# Editing a nanobody against a TonB C-terminal domain

The surface this nanobody covers has three parts: an exposed strand near the end of the target chain, a neighbouring loop with proline and tyrosines, and a helical patch bearing phenylalanine and leucine. They belong to a TonB C-terminal domain-containing protein from Acetobacteraceae.

Target sequence: MNAFFAKRGYVVLGCVLISACSPSPQVSAAGAGFTKSERVSGPNPYYPFEALKNGESAKVMLKVDVDRSGHPHNCRVDHSSNVHFNASALQFCQKSEFKAATMNGAAVEDVGRDFPVNYSSD

Starting nanobody: QVQLVESGGGLVQPGGSLRLSCAASGSISGVNYMGWYRQAPGKQRELVAHITSDGNADYADSVKGRFTISRDNAKNTVYLQMNSLKPEDTAVYYCNEQKAESPGNRLRLRDGADSWGQGTQVTVSS

Folding the sequences together gives this model.
């Protein structure tokens, strides 16, 4: 039941009046004041052994949601040039730690952040 | 520059075991990947096993469950324990580093320069 759906004006006003202590869940396309999340640590990705042996390479584009504590959630493949690398890229994403995104200095979620992972061998 | 010397090969019967050693001239504690390769007569050299600086190992399908790679950073040595040996394991075995470049979200592996040693012969009599 959308008990308060028709009262969006009240929710906005109430949020302002109660000091809006929660950051907004998502700030899309906002240029000023927004700093996107950035990966800061975690183990390196592994090179799939048979792919390395066969001289394969890949570019894997993931999407990830980074919470206000800098932890990744819902790592998922957006597109991949070689599916043999998808499991490695997903594990790399899931084991990464991030500096959280901020809006005007306050930590916010960064939903659907692009997370490319590239593999090559000589 | 790290120089690598293989040893521990020999002649064994099928089902036998050998332990190969790869002694490095310098520290390997910072080397991202160490690998064992083999080359049988008339065939291309193939990667058999590798181990990361974190101790994670992986293997060619043909040797899984029979071979174990390990590293001892304090001794600057990498080992290949080979059990349940078969005639098709007959080859010259080489070790080498694989240089990993992992800036950001990239992983590029390169063979360590042209630093292949003479290898160590493993012969499994049929």
């Amino acid at each position: 039941m959308n008990a308060f759906f028709a009262k969006r004006g009240y929710v906005v006003l109430g949020c302002v009046l109660i000091s809006a202590c929660s950051p907004s869940p998502q700030v899309s396309a906002a240029g000023a004041g927004f700093t996107k999340s950035e990966r800061v640590s975690g183990p390196n990705p592994y090179y799939p052994f048979e792919a390395l042996k066969n001289g394969e390479s890949a570019k894997v584009m993931l999407k990830v949601d980074v919470d206000r504590s800098g932890h990744p959630h819902n790592c998922r493949v957006d597109h991949s040039s070689n599916v043999h690398f998808n499991a490695s890229a997903l594990q790399f994403c899931q084991k990464s730690e991030f500096k959280a995104a901020t809006m005007n200095g306050a930590a916010v979620e960064d939903v659907g952040r692009d997370f490319p992972v590239n593999y090559s061998s000589d | 520059q790290v120089q690598l010397v293989e040893s521990g090969g020999g002649l064994v019967q099928p089902g036998g075991s050998l332990r190969l050693s790869c002694a490095a001239s310098g520290s390997i504690s910072g080397v991202n990947y160490m690998g064992w390769y083999r080359q049988a007569p008339g065939k291309q050299r193939e990667l058999v096993a590798h181990i990361t600086s974190d101790g994670n190992a992986d293997y060619a399908d043909s040797v899984k469950g029979r071979f174990t790679i390990s590293r001892d950073n304090a001794k600057n040595t990498v080992y290949l324990q080979m059990n349940s040996l078969k005639p098709e394991d007959t080859a010259v075995y080489y070790c080498n580093e694989q240089k990993a470049e992992s800036p950001g979200n990239r992983l590029r592996l390169r063979d360590g320069a042209d630093s292949w040693g003479q290898g160590t012969q493993v012969t499994v009599s049929s």

Nothing here has been tested at the bench; all structures and binding effects are computed. Numbering runs sequentially along each chain, without an antibody scheme.

The binder's third variable loop, CDR3, pairs its backbone with target N118, S120 and D122, while framework and CDR2 residues gather around target F49. Each round edits the parent sequence, meaning the best design so far, and is compared with it. Edits always name binder residues.

## Round 1: L107T

L107 in CDR3 rests against target P45, Y46, Y47 and Y119, with backbone hydrogen bonds to N118 and S120. Is L107T better, worse or a tie?

Result: Far worse, by prediction.

The variant has no reliable bound structure. Threonine is shorter and more polar, so it probably fills this hydrophobic site poorly.

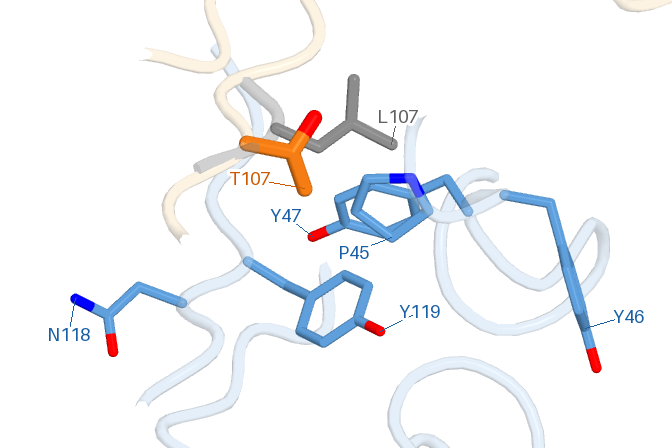
L107T beside target P45, Y46, Y47 and Y119, with the old side chain gray, the new one orange and target residues blue. Here and below, any dashes link polar atoms that lie close in one sampled model; only those that persist from model to model count as bonds in the text.

## Round 2: G30S/L107V

G30 in CDR1 has no steady target contact, while L107 sits among the target's proline and tyrosines. Which way, if any, does G30S/L107V move binding?

Result: Downward, in the prediction.

No dependable placement emerges. Valine is hydrophobic but may lack leucine's reach, though G30S could also contribute.

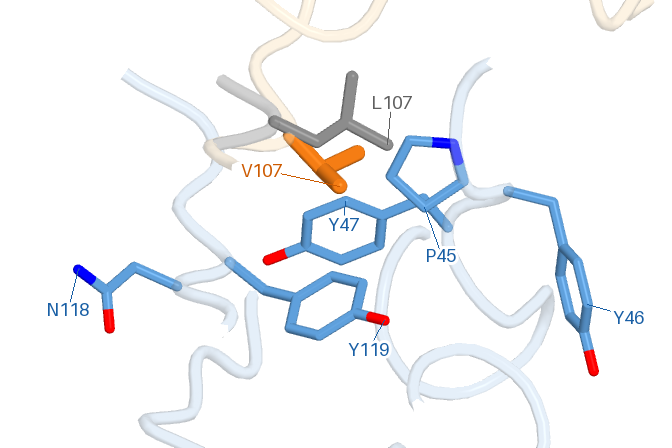
L107V with target P45, Y46, Y47 and Y119.

## Round 3: N56I/Y59L/S102F

In CDR2, N56 has no steady contact and Y59 grazes target F49 and E50. In CDR3, S102 hydrogen-bonds to target N44. Do these edits weaken the interaction?

Result: No, the predicted interaction tightens, and this becomes the parent sequence.

F102 trades the hydrogen bond for packing against target N44, P45 and F92, and binder Y33 now meets target Y47. I56 and L59 make little contact. Added packing may help, but no single edit can be credited.

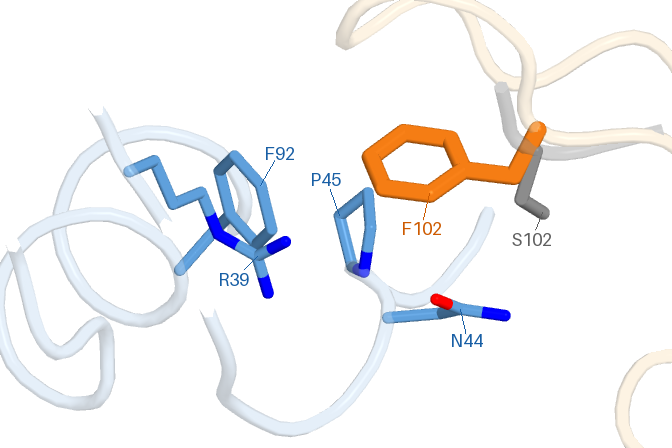
S102F with target R39, N44, P45 and F92.

## Round 4: L107W

L107 still nestles against target P45, Y46, Y47 and Y119. What is the impact of tryptophan here?

Result: Strongly negative for predicted binding.

The complex cannot be modelled with confidence. The double ring is probably too bulky to fit while the backbones stay paired.

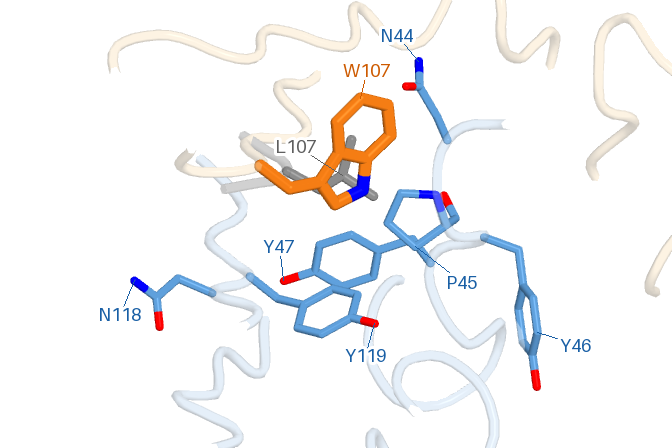
L107W with target P45, Y46, Y47 and Y119.

## Round 5: Y33V

Y33 in CDR1 lies against target Y47 and hydrogen-bonds to its backbone. Is valine better, worse or a tie?

Result: Much worse, as computed.

V33 only brushes target Y46, and the binder shifts. Its D54 gains a salt bridge to target K95 and its I56 reaches target Q91, but CDR3 loses contacts with target F92, L52 and D122. The tyrosine may help hold the binder's orientation.

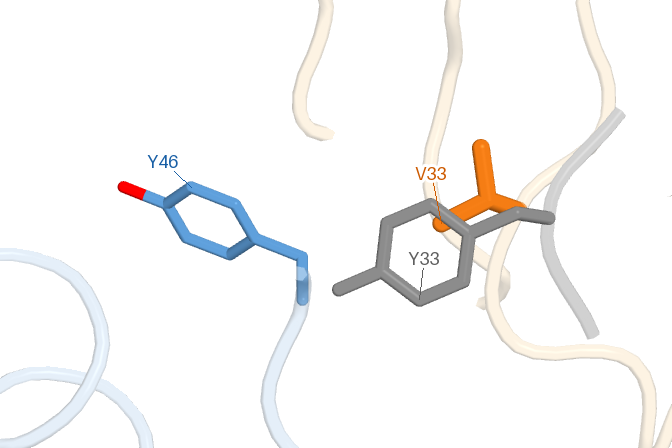
Y33V near target Y46, with the old binder laid onto the new pose.

## Round 6: Q98K/G112N

Within CDR3, Q98 skims target L52 and G112 has no lasting contact. In what direction, if any, does this pair move binding?

Result: Upward, by prediction. Both edits join the parent sequence.

K98 now presses against target L52, plausibly through lysine's long hydrocarbon stem. N112 finds no steady partner, and binder L107 loses target Y46. Either edit could account for the gain.

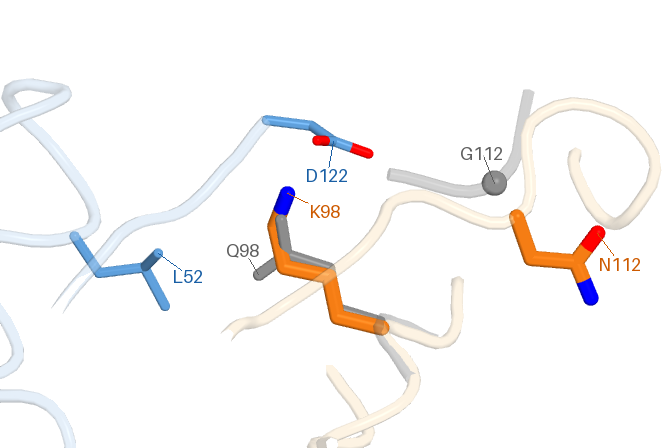
Q98K/G112N with target L52 and D122.

## Round 7: D58F/L59R/L107D

In CDR2, D58 contacts target F49 and L59 grazes it. L107 touches target P45, Y47 and Y119. Does this trio weaken the interaction?

Result: Yes, the predicted interaction weakens sharply.

There is no trustworthy bound structure. Burying aspartate's charge in a hydrophobic site is a likely cost, although the edits are not separated.

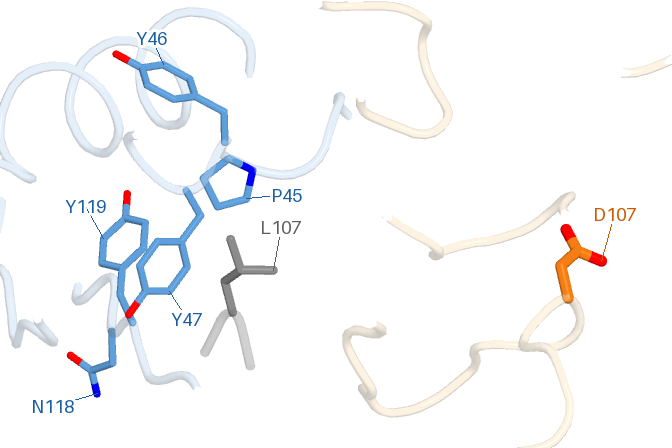
L107D laid onto the earlier design's pose, with target P45, Y46, Y47 and Y119.

## Round 8: Y33F/D58A/F102W

Y33 bonds to the backbone of target Y47, D58 meets target F49, and F102 covers target N44, P45 and F92. What impact do these edits have?

Result: Very negative, the prediction says.

F33 lacks the hydroxyl for that bond and touches target L52 instead. A58 keeps target F49, while W102 loses target F92. The missing hydrogen bond is one plausible cause.

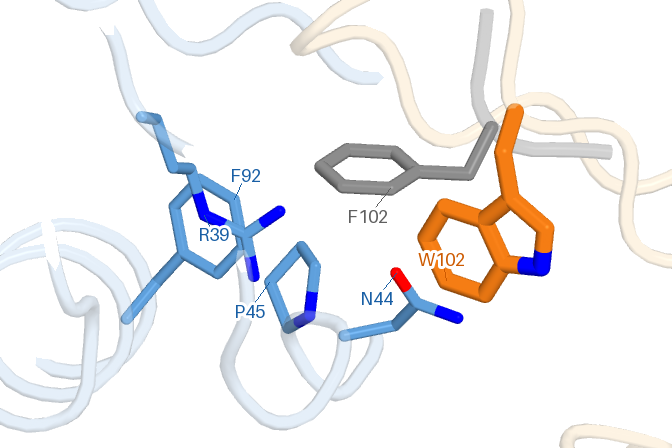
F102W with target R39, N44, P45 and F92.

## Round 9: D58Y/F102R/L107V

D58 leans on target F49, F102 on target N44, P45 and F92, and L107 on target P45, Y47 and Y119. Is this variant better, worse or a tie?

Result: Predicted to be far worse.

The binder's placement is uncertain. Shortening 107 and putting a large charged group at 102 may both disturb packing around target P45.

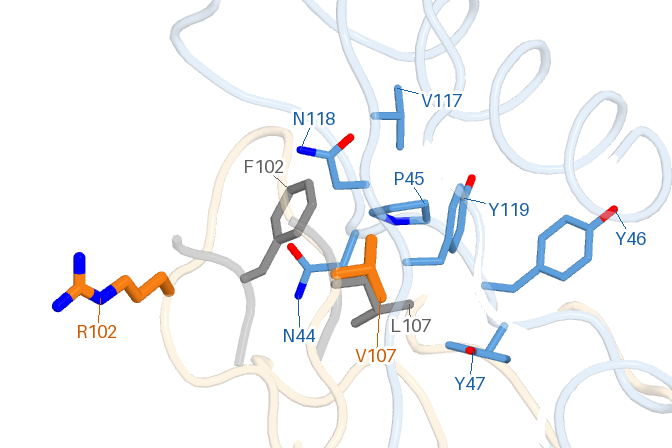
F102R/L107V with target N44, P45, Y47 and Y119.

## Round 10: D58E/R110L

D58 touches target F49, and R110 in CDR3 lies against target D122. Where, if anywhere, does binding move?

Result: Steeply downward, as modelled.

L110 hardly reaches target D122. Yet E58 keeps target F49 and adds a hydrogen bond to its backbone, and binder L107 regains target Y46. Losing a positive charge beside an aspartate may hurt, but the contacts do not explain so large a drop.

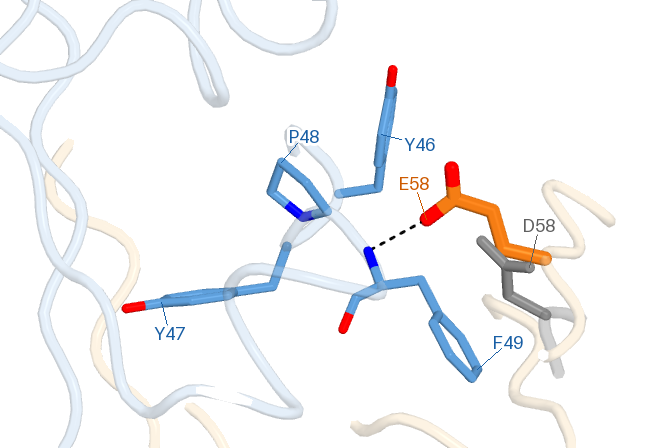
D58E with target Y46, Y47, P48 and F49.

## Round 11: F102A

The ring of F102 spans target N44, P45 and F92. Does alanine here weaken the interaction?

Result: No, it is predicted to tighten, and A102 enters the parent sequence.

A102 touches only target N44, but its neighbours gain: N105 meets target F115, L107 recovers target Y46, and R108 forms a salt bridge with target D122. A small residue may let CDR3 settle more closely, which suggests round 3's gain did not depend on the ring.

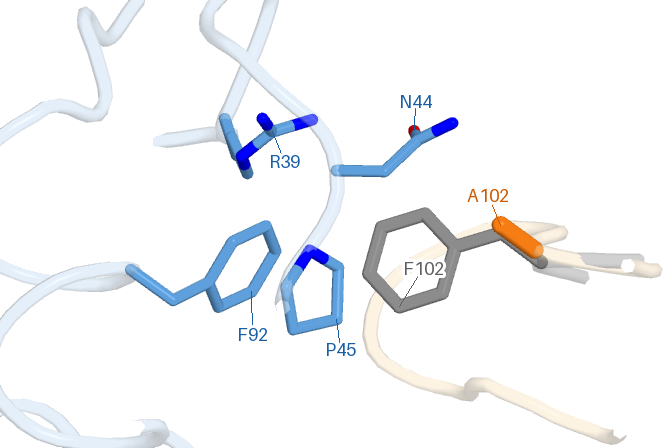
F102A with target R39, N44, P45 and F92.

## Round 12: N105W/L107P

N105 in CDR3 contacts target F92 and F115 and hydrogen-bonds to the backbone at P116 and N118. L107 continues that pairing along target N118 and S120. What is the impact of replacing both?

Result: Heavily negative, by prediction.

No convincing complex appears. Proline has no backbone NH to donate, so it probably breaks the pairing, and tryptophan may crowd the strand.

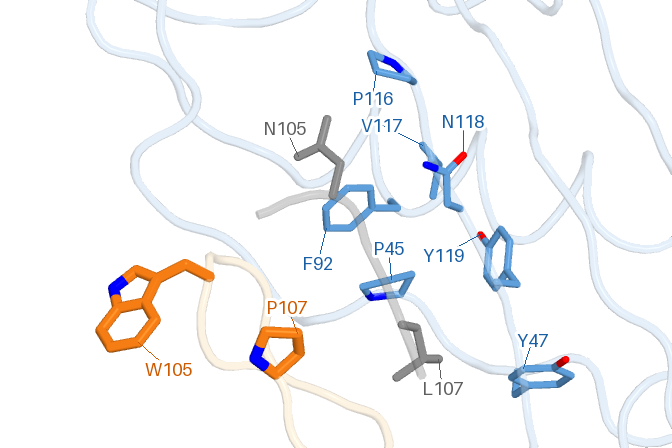
N105W/L107P laid onto the earlier design's pose, with target Y47, F92, P116, N118 and Y119.

## Round 13: Y33E/D58N/G104I

Y33 holds target Y47, D58 contacts target F49, and G104 in CDR3 just reaches target F92. Better, worse or a tie?

Result: Much worse in the prediction.

Neither E33 nor I104 makes steady contact. N58 stays on target F49, and binder H50 picks up target L52. Losing the tyrosine is again a likely contributor.

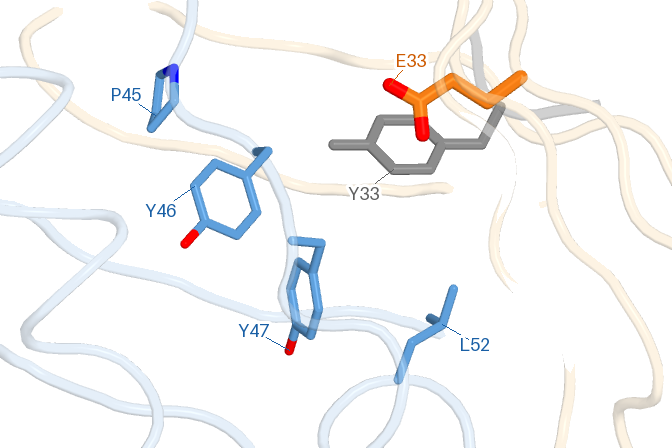
Y33E with target P45, Y46, Y47 and L52.

## Round 14: Y33W

Y33 offers target Y47 both a ring and a hydrogen bond. Which way, if any, does tryptophan move binding?

Result: Far downward, as computed.

W33 contacts target L52 instead, and the backbone of binder D111 gains a hydrogen bond to target D122. An aromatic ring alone seems insufficient; tyrosine's shape and hydroxyl probably matter.

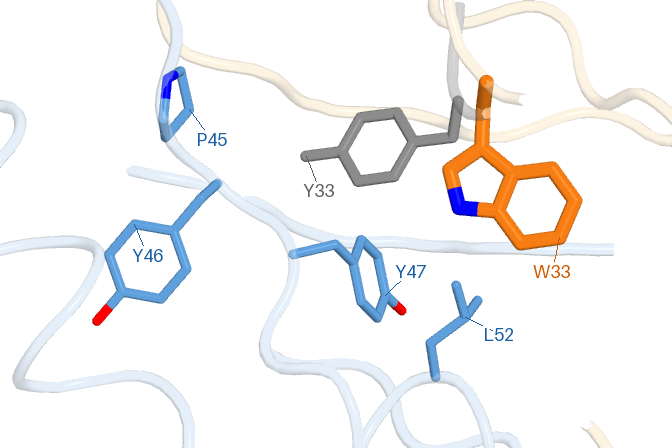
Y33W with target P45, Y46, Y47 and L52.

## Round 15: Y33I/L107M/L109I

Y33 and L107 both touch target Y47. So does L109 in CDR3, which also meets target L52 and S121. Do these edits weaken the interaction?

Result: Yes, predicted binding weakens.

I109 keeps leucine's contacts and M107 loses only target Y46, but I33 merely grazes target Y47 and L52. Elsewhere, CDR2 gains contacts with target N44 and Y46, while binder L47 and R110 lose target L52 and D122 respectively. Y33I is the likeliest cause, though it is not isolated.

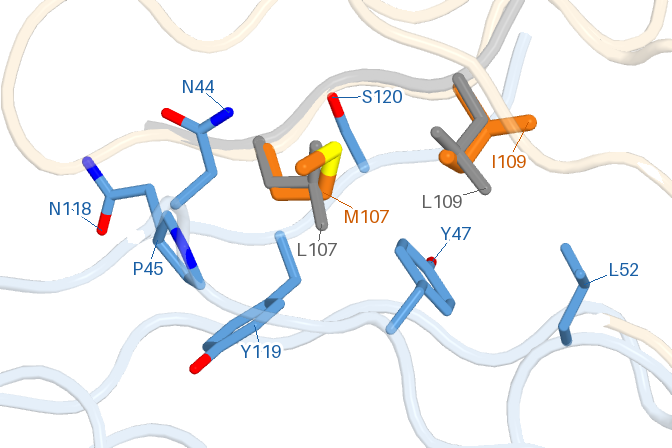
L107M/L109I with target P45, Y47, L52, Y119 and S120.

## Round 16: N105R/L109Q/R110D

N105 bonds to the target strand, L109 covers target Y47 and L52, and R110 adjoins target D122. What impact does this combination have?

Result: Severely negative, as modelled.

No bound arrangement is reliable. Plausibly, arginine is too long at 105, glutamine too polar at 109, and aspartate at 110 repels target D122.

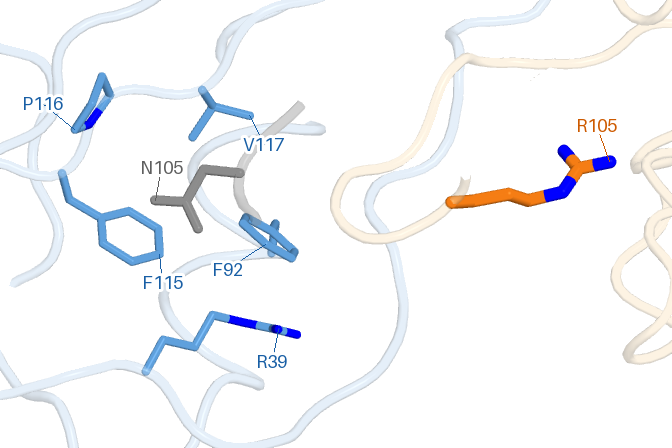
N105R laid onto the earlier design's pose, with target R39, F92, F115 and P116.

## Round 17: D58Y/L107V

D58 sits against target F49, and L107 against target P45, Y46, Y47 and Y119. Is the pair better, worse or a tie?

Result: Far worse, by prediction.

Y58 retains target F49. V107 keeps its backbone bonds but loses target Y46 and Y47. This fits valine being too short, although D58Y may share the cost.

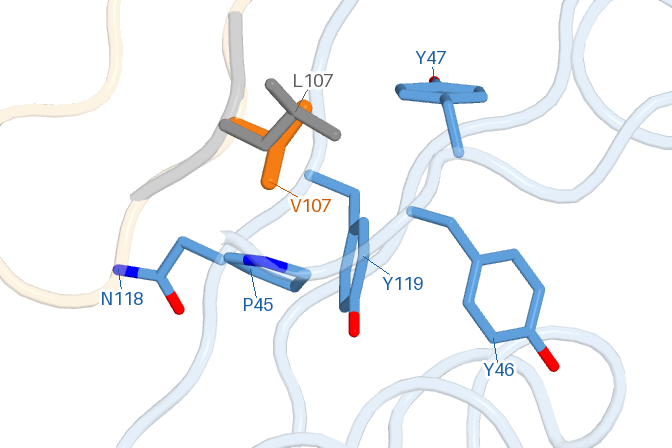
L107V with target P45, Y46, Y47 and Y119.

## The resulting design: N56I/Y59L/Q98K/S102A/G112N

The best design comes from round 11 and builds on rounds 3 and 6. Its predicted binding is far better than the starting nanobody's.

Final sequence: QVQLVESGGGLVQPGGSLRLSCAASGSISGVNYMGWYRQAPGKQRELVAHITSDGIADLADSVKGRFTISRDNAKNTVYLQMNSLKPEDTAVYYCNEKKAEAPGNRLRLRDNADSWGQGTQVTVSS

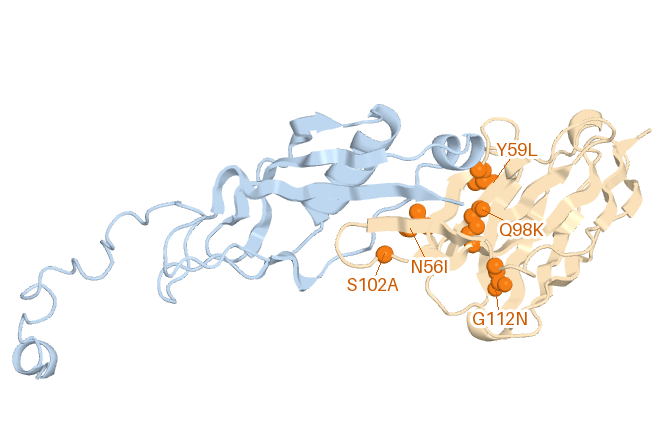
The final complex, with the target pale blue, the binder pale orange and side chains that differ from the start as orange spheres.

## What this target wants

The predictions favor a CDR3 that pairs with the target strand through binder positions 105, 107 and 109. They keep a compact, hydrogen-bonding asparagine at 105 and leucines at 107 and 109 against the hydrophobic surface around target Y47. The evidence is strongest at 107, since 105 and 109 change only alongside other edits.

Around that core, they favor tyrosine at binder position 33, alanine over phenylalanine at 102, and arginines at 108 and 110 near target D122. Binder L47, H50, D58 and A60 surround target F49, and binder K98 meets target L52, though their individual contributions remain untested.

The predictions argue against replacing binder Y33, even with another aromatic, and against short, polar or oversized residues at 107. More tentatively, they discourage proline in the paired backbone and removing positive charge beside target D122.